# Charge and Shape at an Antibody–Thioesterase Interface

A protein surface that sets acidic and basic side chains beside exposed hydrocarbon poses a double problem: its partner must cover the nonpolar patches while compensating any charges it strips of water. An antibody Fv faced such a site on a thioesterase superfamily protein from Gammaproteobacteria. All structures and binding effects here were predicted by a model, and experiments might show otherwise.

Target: MKYYSRRVIKPEDLNPGQSLFGGRLLSWLDEEAGIFAACQMGSHQLVTRQIRDITFHRPGRQGEVIEFGLALTHTGRTAVTVRCEVRNKQSLAVLATVEAMVFVNLDANGRPSPHKLAPGRRANRVSTPDRKPGL

Starting Fv: VH: DVQLQESGPSLVKPSQTLSLTCSVTGDSVSDGYWSWIRKFPGNRLEYMGYVDDDGDTYYNPSLKSRISITRDTSKNQYYLDLNSVTTEDTATYYCANLDENYWGQGTLVTVSA VL: DIVLTQSPATLSVTPGNSVSLSCRASQSVSFLLHWYQQKSHESPRLLIKAAKTLESGIPSRFSGSGSGTDFTLSINSVETEDFGMYFCQQSIIAPYTFGGGTKLEIK

Folding the sequences together gives this model.
Amino acid sequence: MKYYSRRVIKPEDLNPGQSLFGGRLLSWLDEEAGIFAACQMGSHQLVTRQIRDITFHRPGRQGEVIEFGLALTHTGRTAVTVRCEVRNKQSLAVLATVEAMVFVNLDANGRPSPHKLAPGRRANRVSTPDRKPGL
Amino acid sequence: DVQLQESGPSLVKPSQTLSLTCSVTGDSVSDGYWSWIRKFPGNRLEYMGYVDDDGDTYYNPSLKSRISITRDTSKNQYYLDLNSVTTEDTATYYCANLDENYWGQGTLVTVSA
Amino acid sequence: DIVLTQSPATLSVTPGNSVSLSCRASQSVSFLLHWYQQKSHESPRLLIKAAKTLESGIPSRFSGSGSGTDFTLSINSVETEDFGMYFCQQSIIAPYTFGGGTKLEIK
């Protein structure tokens, strides 16, 4: 599992209890995992089909830097499944985990379509979205 | 293929500093989290700490006043310094990147007068 | 620190039989529990990632189960190459911690 993007938790990201709002974190997760899935599938259009077993382990606090760990766990014909882990960059304390985010590749008509990783497609694999980014 | 290789002395005297080098090939120490882990006699494993891609460090609180982990990105190496060693620091030392599942082969360091 | 307690400490088995190894965490680690094998004079070899996911190149006779605080590594039809030490490791928070290990030995 590689850790891709980082965000600073800002005052506008907090709930009334002064911790990172869970809905904000989930929106970041969907964005980051969606970008990762698009690159893996070679997709121009995708949709989030399912999010399973999100667990919020620890509150995020203002000023913390968090990072998003992403890995493929399953590759279907039209879909991929991504596991996600959000952790504090400094302490490595895990804030949230998602067991499965399922993304579906769509054709120009918005219908599920085989992606480049589909079983039976042995052609070019796309490298990860940022193979060893200069973080 | 990624390879991690520990190097350094196999024998260190009490009160001295234990210094080890991890040489990395096939990946860059400029990216990710590069750790030291040790295995004591009796098979107890201890996570010692890491240096990350920004050069920031984490140290196990059990070692915080004695440990330093540094890197040299031009040599693609990272280092362990453990100060004021005692015989209780006798262990096999591993360099590792647990996020990527990279492990060195390990090096036995004996602390003895 | 999160304490991982492995049992039994030693497990003697005849090749061809199946075994289960236990790891119990002092507090929930969710599914962030990993299993390693270590043979004499070798580095740890990751077998199972995130409680249940078999690492690439690991034989299918290995499997993992559990979540939260109670975890099991199962080996179906033990082979002679499987003898050695087995460790669990948590990654929910630093410092990462390892279990005390289970020695799997012949007989």

Antibody residues carry H: or L: for the heavy or light chain, and target residues have no prefix. Numbering is sequential along each chain. Each step mutated the incumbent, the best design up to that point, and was compared with it.

## The CDR3 loops

Step 1, H:Asp27→Met + H:Asp99→Ala + H:Glu100→Tyr, ranked far worse. H:Asp99 had formed a salt bridge with Arg87 and rested against Tyr3, whereas H:Glu100 only grazed Met1 and Lys2, and H:Asp27 had no consistent contact. The variant could not be placed reliably on the target. Loss of the bridge was a plausible cause, but the mutations were not separated.

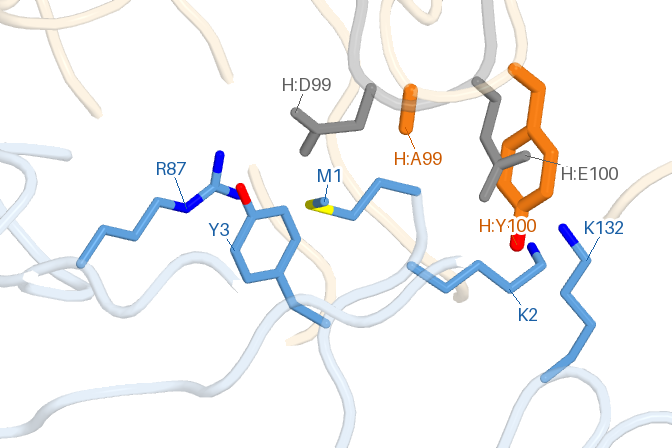
H:Asp99→Ala and H:Glu100→Tyr overlaid on the earlier pose near Met1, Lys2, Tyr3 and Arg87, with old side chains gray, new ones orange and target residues blue. Each close-up shows one of several predicted models, with close polar atoms joined by dashes; a bond that most other predictions lack is treated as absent in the text.

In step 2, L:Tyr96→Trp left predicted affinity about the same. Either ring lay against Leu92, so the larger indole apparently added nothing useful. Tyrosine stayed.

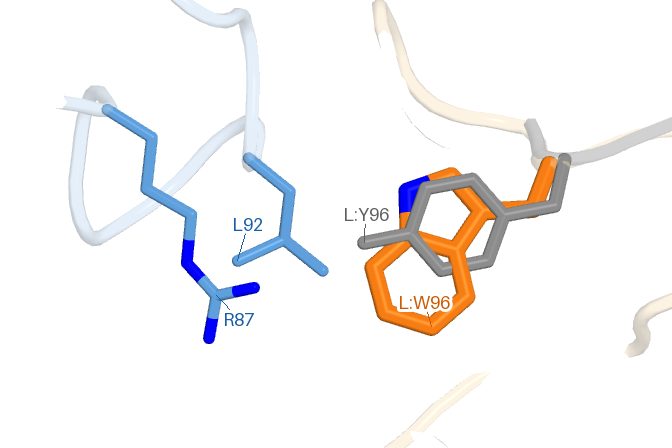
L:Tyr96→Trp beside Arg87 and Leu92.

With L:Ile92→Phe in step 3, the modelled interaction got stronger, giving a new incumbent. Both residues touched His57 and Val94, and a flat ring may have covered them better than a branched chain. A backbone hydrogen bond to Val94 was absent from this model but appeared in later ones with phenylalanine.

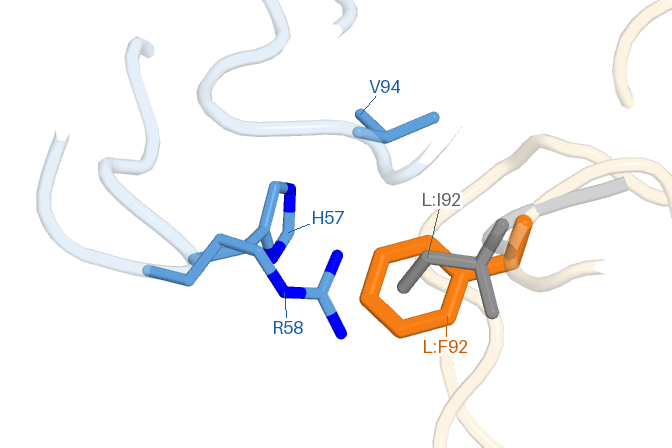
L:Ile92→Phe with His57, Arg58 and Val94.

Step 4 made H:Asp99→Trp alone, and the predicted effect was strongly negative. The aspartate had paired with Arg87, touched Tyr3 and hydrogen-bonded to Met1 through its backbone; with tryptophan, no dependable binding geometry emerged. The position seemed to need a small acid, although lost charge and added bulk could not be distinguished.

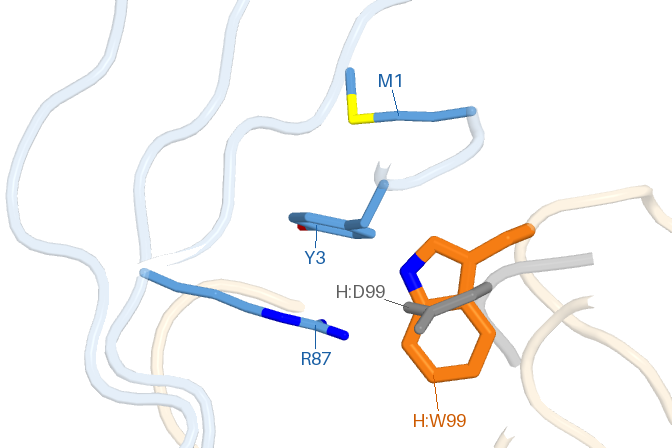
H:Asp99→Trp near Met1, Tyr3 and Arg87.

## Around Glu67 and Leu92

Predicted affinity rose with H:Tyr33→Lys in step 5, and this variant became the incumbent. Tyrosine had hydrogen-bonded to Glu67 and lain against it and Leu92. Lysine formed a salt bridge with Glu67, laid its chain along Arg87 and Leu92, and preserved a hydrogen bond to the Lys89 backbone. Nearby, H:Asp52 gained a bridge to Arg6, and the H:Thr57 backbone bonded to Gln90. These gains apparently outweighed placing a positive charge close to Arg6 and Arg87.

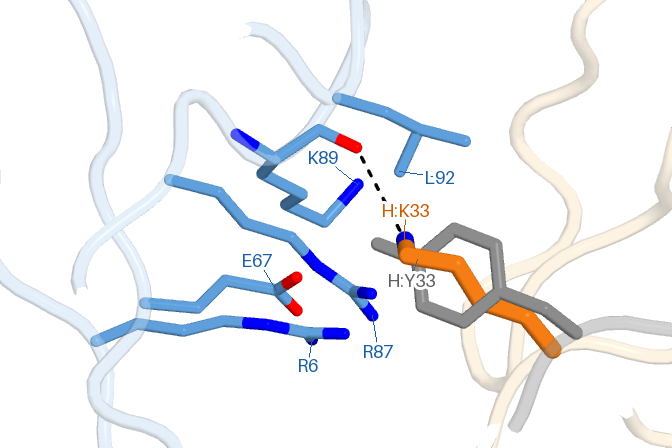
H:Tyr33→Lys among Arg6, Glu67, Arg87, Lys89 and Leu92.

Step 6, H:Asp56→Glu + L:Ala94→Pro, ranked about level with the incumbent and was not kept. Glutamate gave up the aspartate's bridge to Lys89 and merely brushed Gln90, but H:Asp53 picked up Lys89. Proline retained contact with Leu92 and added Ala93, while the H:Asp52 bridge to Arg6 and the L:Phe92 backbone bond disappeared. Gains and losses may have cancelled.

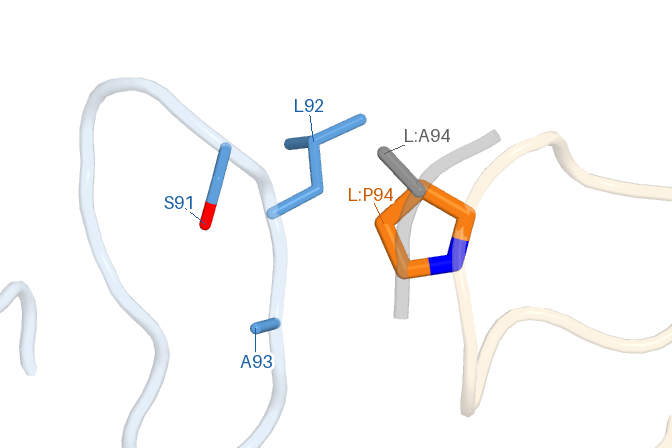
L:Ala94→Pro beside Ser91, Leu92 and Ala93.

The modelled interaction became much weaker in step 7, H:Asp53→Tyr + L:Ile93→Val + L:Tyr96→Thr. Tyrosine replaced a salt bridge to Arg6 with packing against Arg6 and Lys89. Valine still met Ala93, but threonine lost the contact with Leu92 that both aromatic residues had made. Removing the acid or the ring could have been responsible.

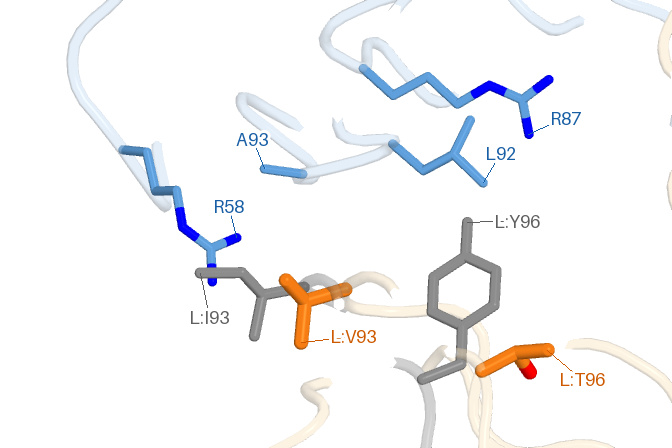
L:Ile93→Val and L:Tyr96→Thr with Arg58, Arg87, Leu92 and Ala93.

H:Lys33→Thr, in step 8, gave far lower predicted affinity. Short and neutral, threonine made no bond to Glu67 and scarcely reached Arg87 or Leu92. Hydrogen bonds from H:Tyr50 to Lys89 and from H:Thr57 to Gln90 also vanished. Since tyrosine and lysine had both reached Glu67, the position appeared to need length as well as a hydrogen-bond donor.

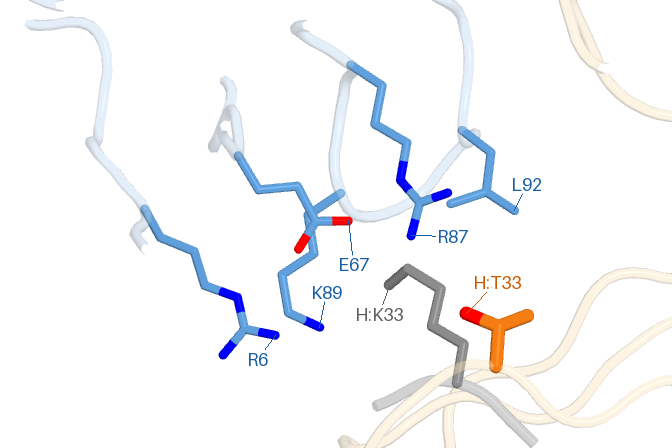
H:Lys33→Thr with Glu67, Arg87, Lys89 and Leu92.

Step 9 combined H:Lys33→Glu + H:Asp99→Phe + L:Tyr96→Phe and ranked far worse. No trustworthy complex was obtained, so the new contacts were unknown. The mutations removed the partners of both Glu67 and Arg87, and in the old geometry would have set an acid against Glu67. The mild change beside Leu92 could not be judged separately.

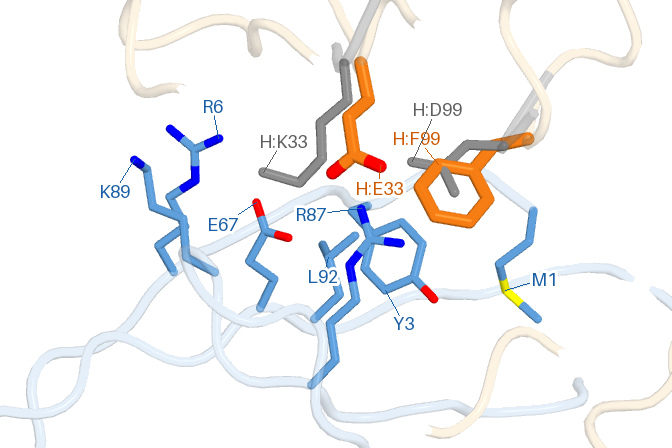
H:Asp99→Phe and H:Lys33→Glu superimposed on the earlier pose near Tyr3, Glu67 and Arg87.

For step 10, H:Lys33→Tyr + H:Asp56→Asn, the predicted effect was negative. Tyrosine again offered Glu67 a hydrogen bond in place of an ion pair, and asparagine lost the bridge to Lys89, although H:Asp53 formed one. The result agreed with step 5 without isolating either mutation.

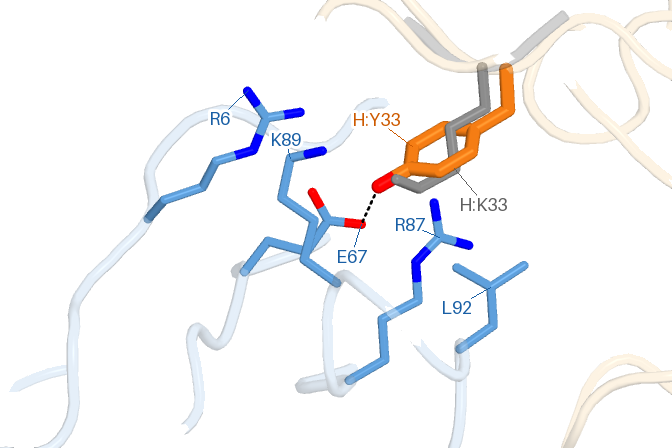
H:Lys33→Tyr with Arg6, Glu67, Arg87 and Leu92.

## CDR-L1 and the target's strands

In step 11, L:Leu32→Ile weakened the modelled interaction. Leucine had spanned Glu85 and Val94, while its isomer touched only Val94. Neighbouring L:Phe31 also withdrew from Arg83, Val98 and Glu99. Branching closer to the backbone probably fitted this spot less well.

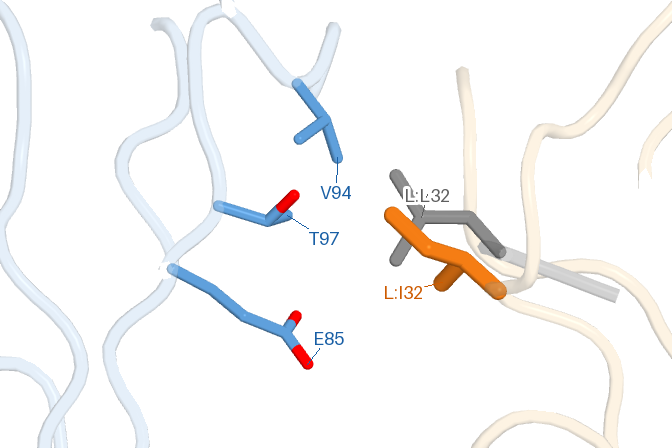
L:Leu32→Ile near Glu85, Val94 and Thr97.

Step 12, L:Phe31→Pro, made little difference to predicted affinity, and the incumbent stood. Phenylalanine had covered Arg83, Thr97, Val98 and Glu99, whereas proline only skimmed the surface. L:Ala50 and L:Thr53 lost touch with Arg83 too. The contacts did not explain this tolerance.

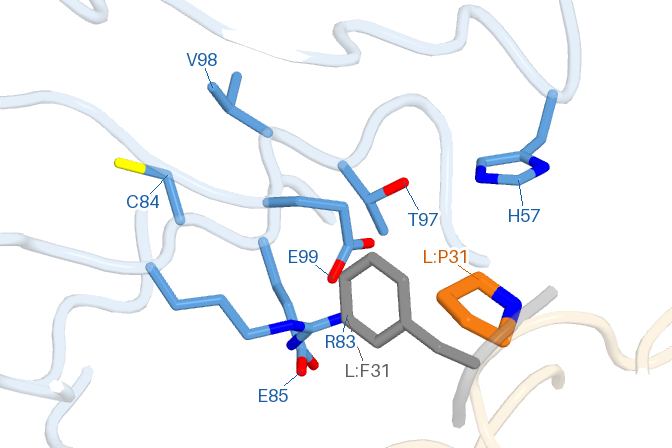
L:Phe31→Pro with Arg83, Thr97, Val98 and Glu99.

## The CDR2 loops and the CDR-L3 contact

H:Asp52→Glu ranked worse in step 13, despite conserving charge. Aspartate had bridged Arg6 and Lys89 while sitting near the like-charged Glu67. Glutamate held only Lys89, and both H:Asp54 and H:Asp56 lost their bridges to that lysine. The extra methylene may have disturbed the acidic cluster.

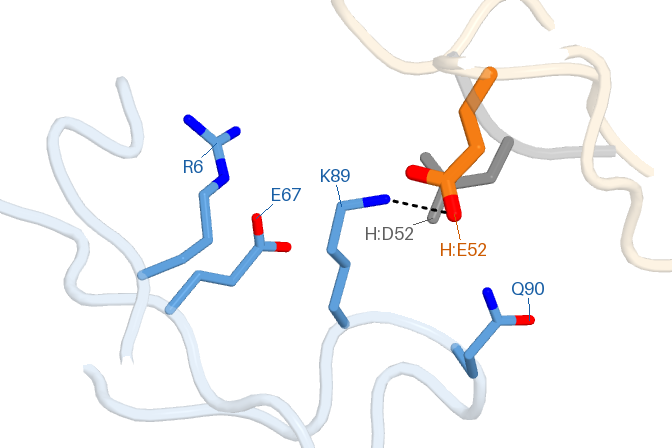
H:Asp52→Glu among Arg6, Glu67, Lys89 and Gln90.

Step 14, H:Lys33→Tyr + L:Phe92→Ile + L:Ile93→Pro, had a strongly negative predicted effect. It reversed the mutations adopted beside Glu67 and His57 and put proline where isoleucine had met Ala93. The model found no convincing placement. Because the starting design had been modelled in complex with both reverted residues, suspicion fell on proline, whose ring might have distorted CDR-L3.

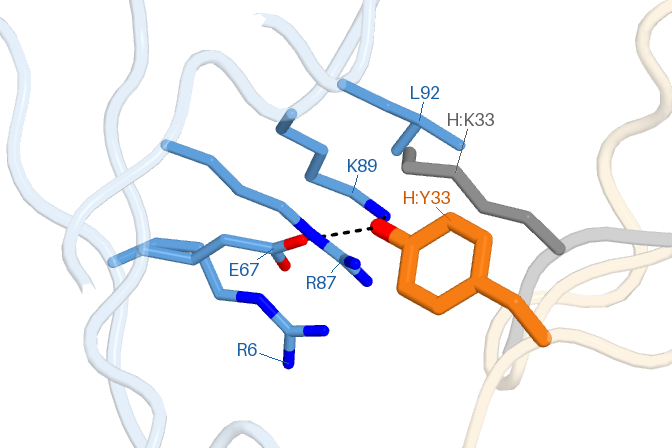
H:Lys33→Tyr near Glu67, Arg87, Lys89 and Leu92.

Predicted affinity was higher after step 15, H:Asp52→Asn + L:Thr53→Gln, and both mutations entered the incumbent. Glutamine kept threonine's hydrogen bond to Arg83 and reached the Leu72 backbone as well. Asparagine surrendered the bridges to Arg6 and Lys89 but removed a negative charge near Glu67 without lengthening the side chain. H:Asp53 switched from Arg6 to Lys89 as H:Asp56 let go. The added bond or the relieved repulsion could have supplied the gain.

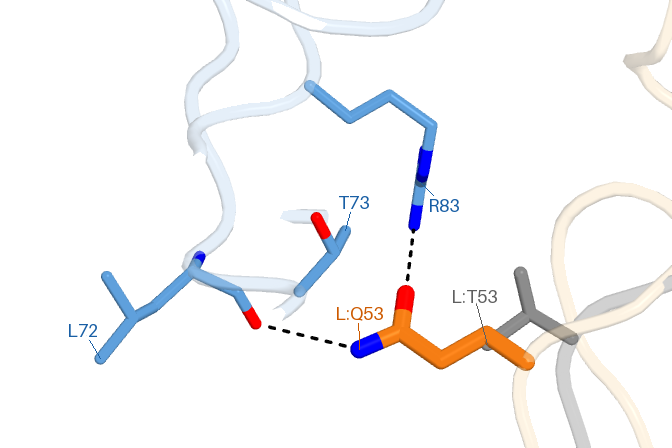
L:Thr53→Gln beside Leu72, Thr73 and Arg83.

With H:Val29→Ile + L:Ile93→Thr + L:Ala94→Gly in step 16, the modelled interaction grew stronger, and all three were retained. Neither residue at H:29 engaged the target consistently. Threonine met Ala93, which isoleucine no longer did steadily, while glycine reduced alanine's contact with Leu92 to a light touch. Meanwhile H:Tyr58 settled against Leu92 and L:Tyr96 hydrogen-bonded to Arg87. Smaller CDR-L3 residues may have allowed this adjustment, though no single mutation could be credited.

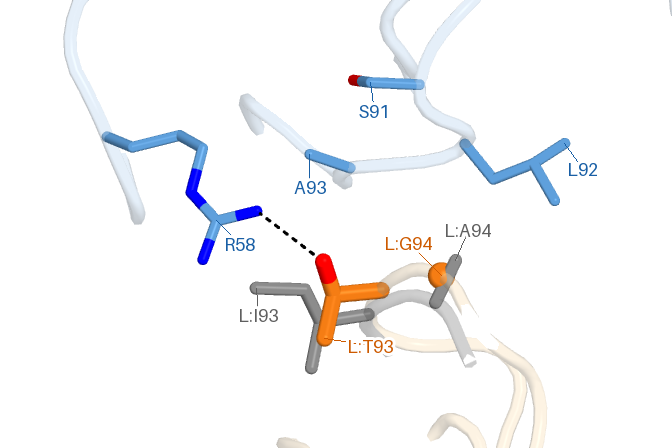
L:Ala94→Gly and L:Ile93→Thr with Ser91, Leu92 and Ala93.

## The whole interface

The design from step 16 was the best overall, ranking far above the start with a confidently predicted interface. It carried H:Val29→Ile + H:Tyr33→Lys + H:Asp52→Asn + L:Thr53→Gln + L:Ile92→Phe + L:Ile93→Thr + L:Ala94→Gly.

Final Fv: VH: DVQLQESGPSLVKPSQTLSLTCSVTGDSISDGKWSWIRKFPGNRLEYMGYVNDDGDTYYNPSLKSRISITRDTSKNQYYLDLNSVTTEDTATYYCANLDENYWGQGTLVTVSA VL: DIVLTQSPATLSVTPGNSVSLSCRASQSVSFLLHWYQQKSHESPRLLIKAAKQLESGIPSRFSGSGSGTDFTLSINSVETEDFGMYFCQQSFTGPYTFGGGTKLEIK

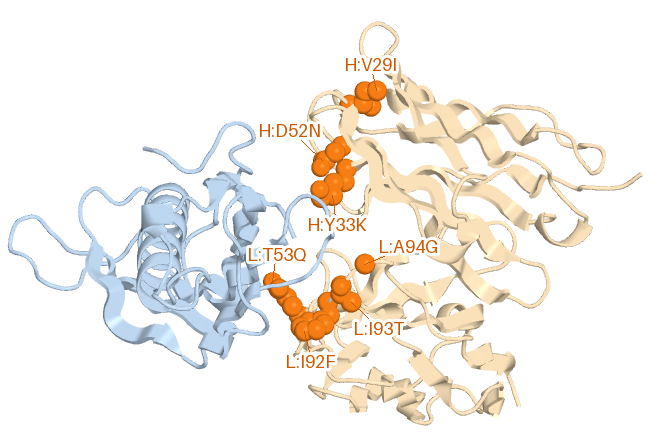
The final complex, with the target pale blue, the binder pale orange and side chains that differ from the start as orange spheres.

The predictions favored two complementary charges: lysine at H:33, long enough to reach Glu67, and aspartate at H:99 facing Arg87. Aspartates at H:53 and H:54 paired with Lys89. Nonpolar contact was best supplied by phenylalanine at L:92 against His57 and Val94, leucine at L:32, and aromatic rings at H:50, H:58 and L:96 around Leu92. Neutral amides at H:52 and L:53 and small residues at L:93 and L:94 were favored only as parts of combinations, while L:31 tolerated losing its ring.

The predictions disfavored a short side chain at H:33, glutamate at H:52 and isoleucine at L:32. Threonine at L:96 and proline at L:93 remained suspect from combined steps. Above all, every variant that replaced H:Asp99 ranked far worse.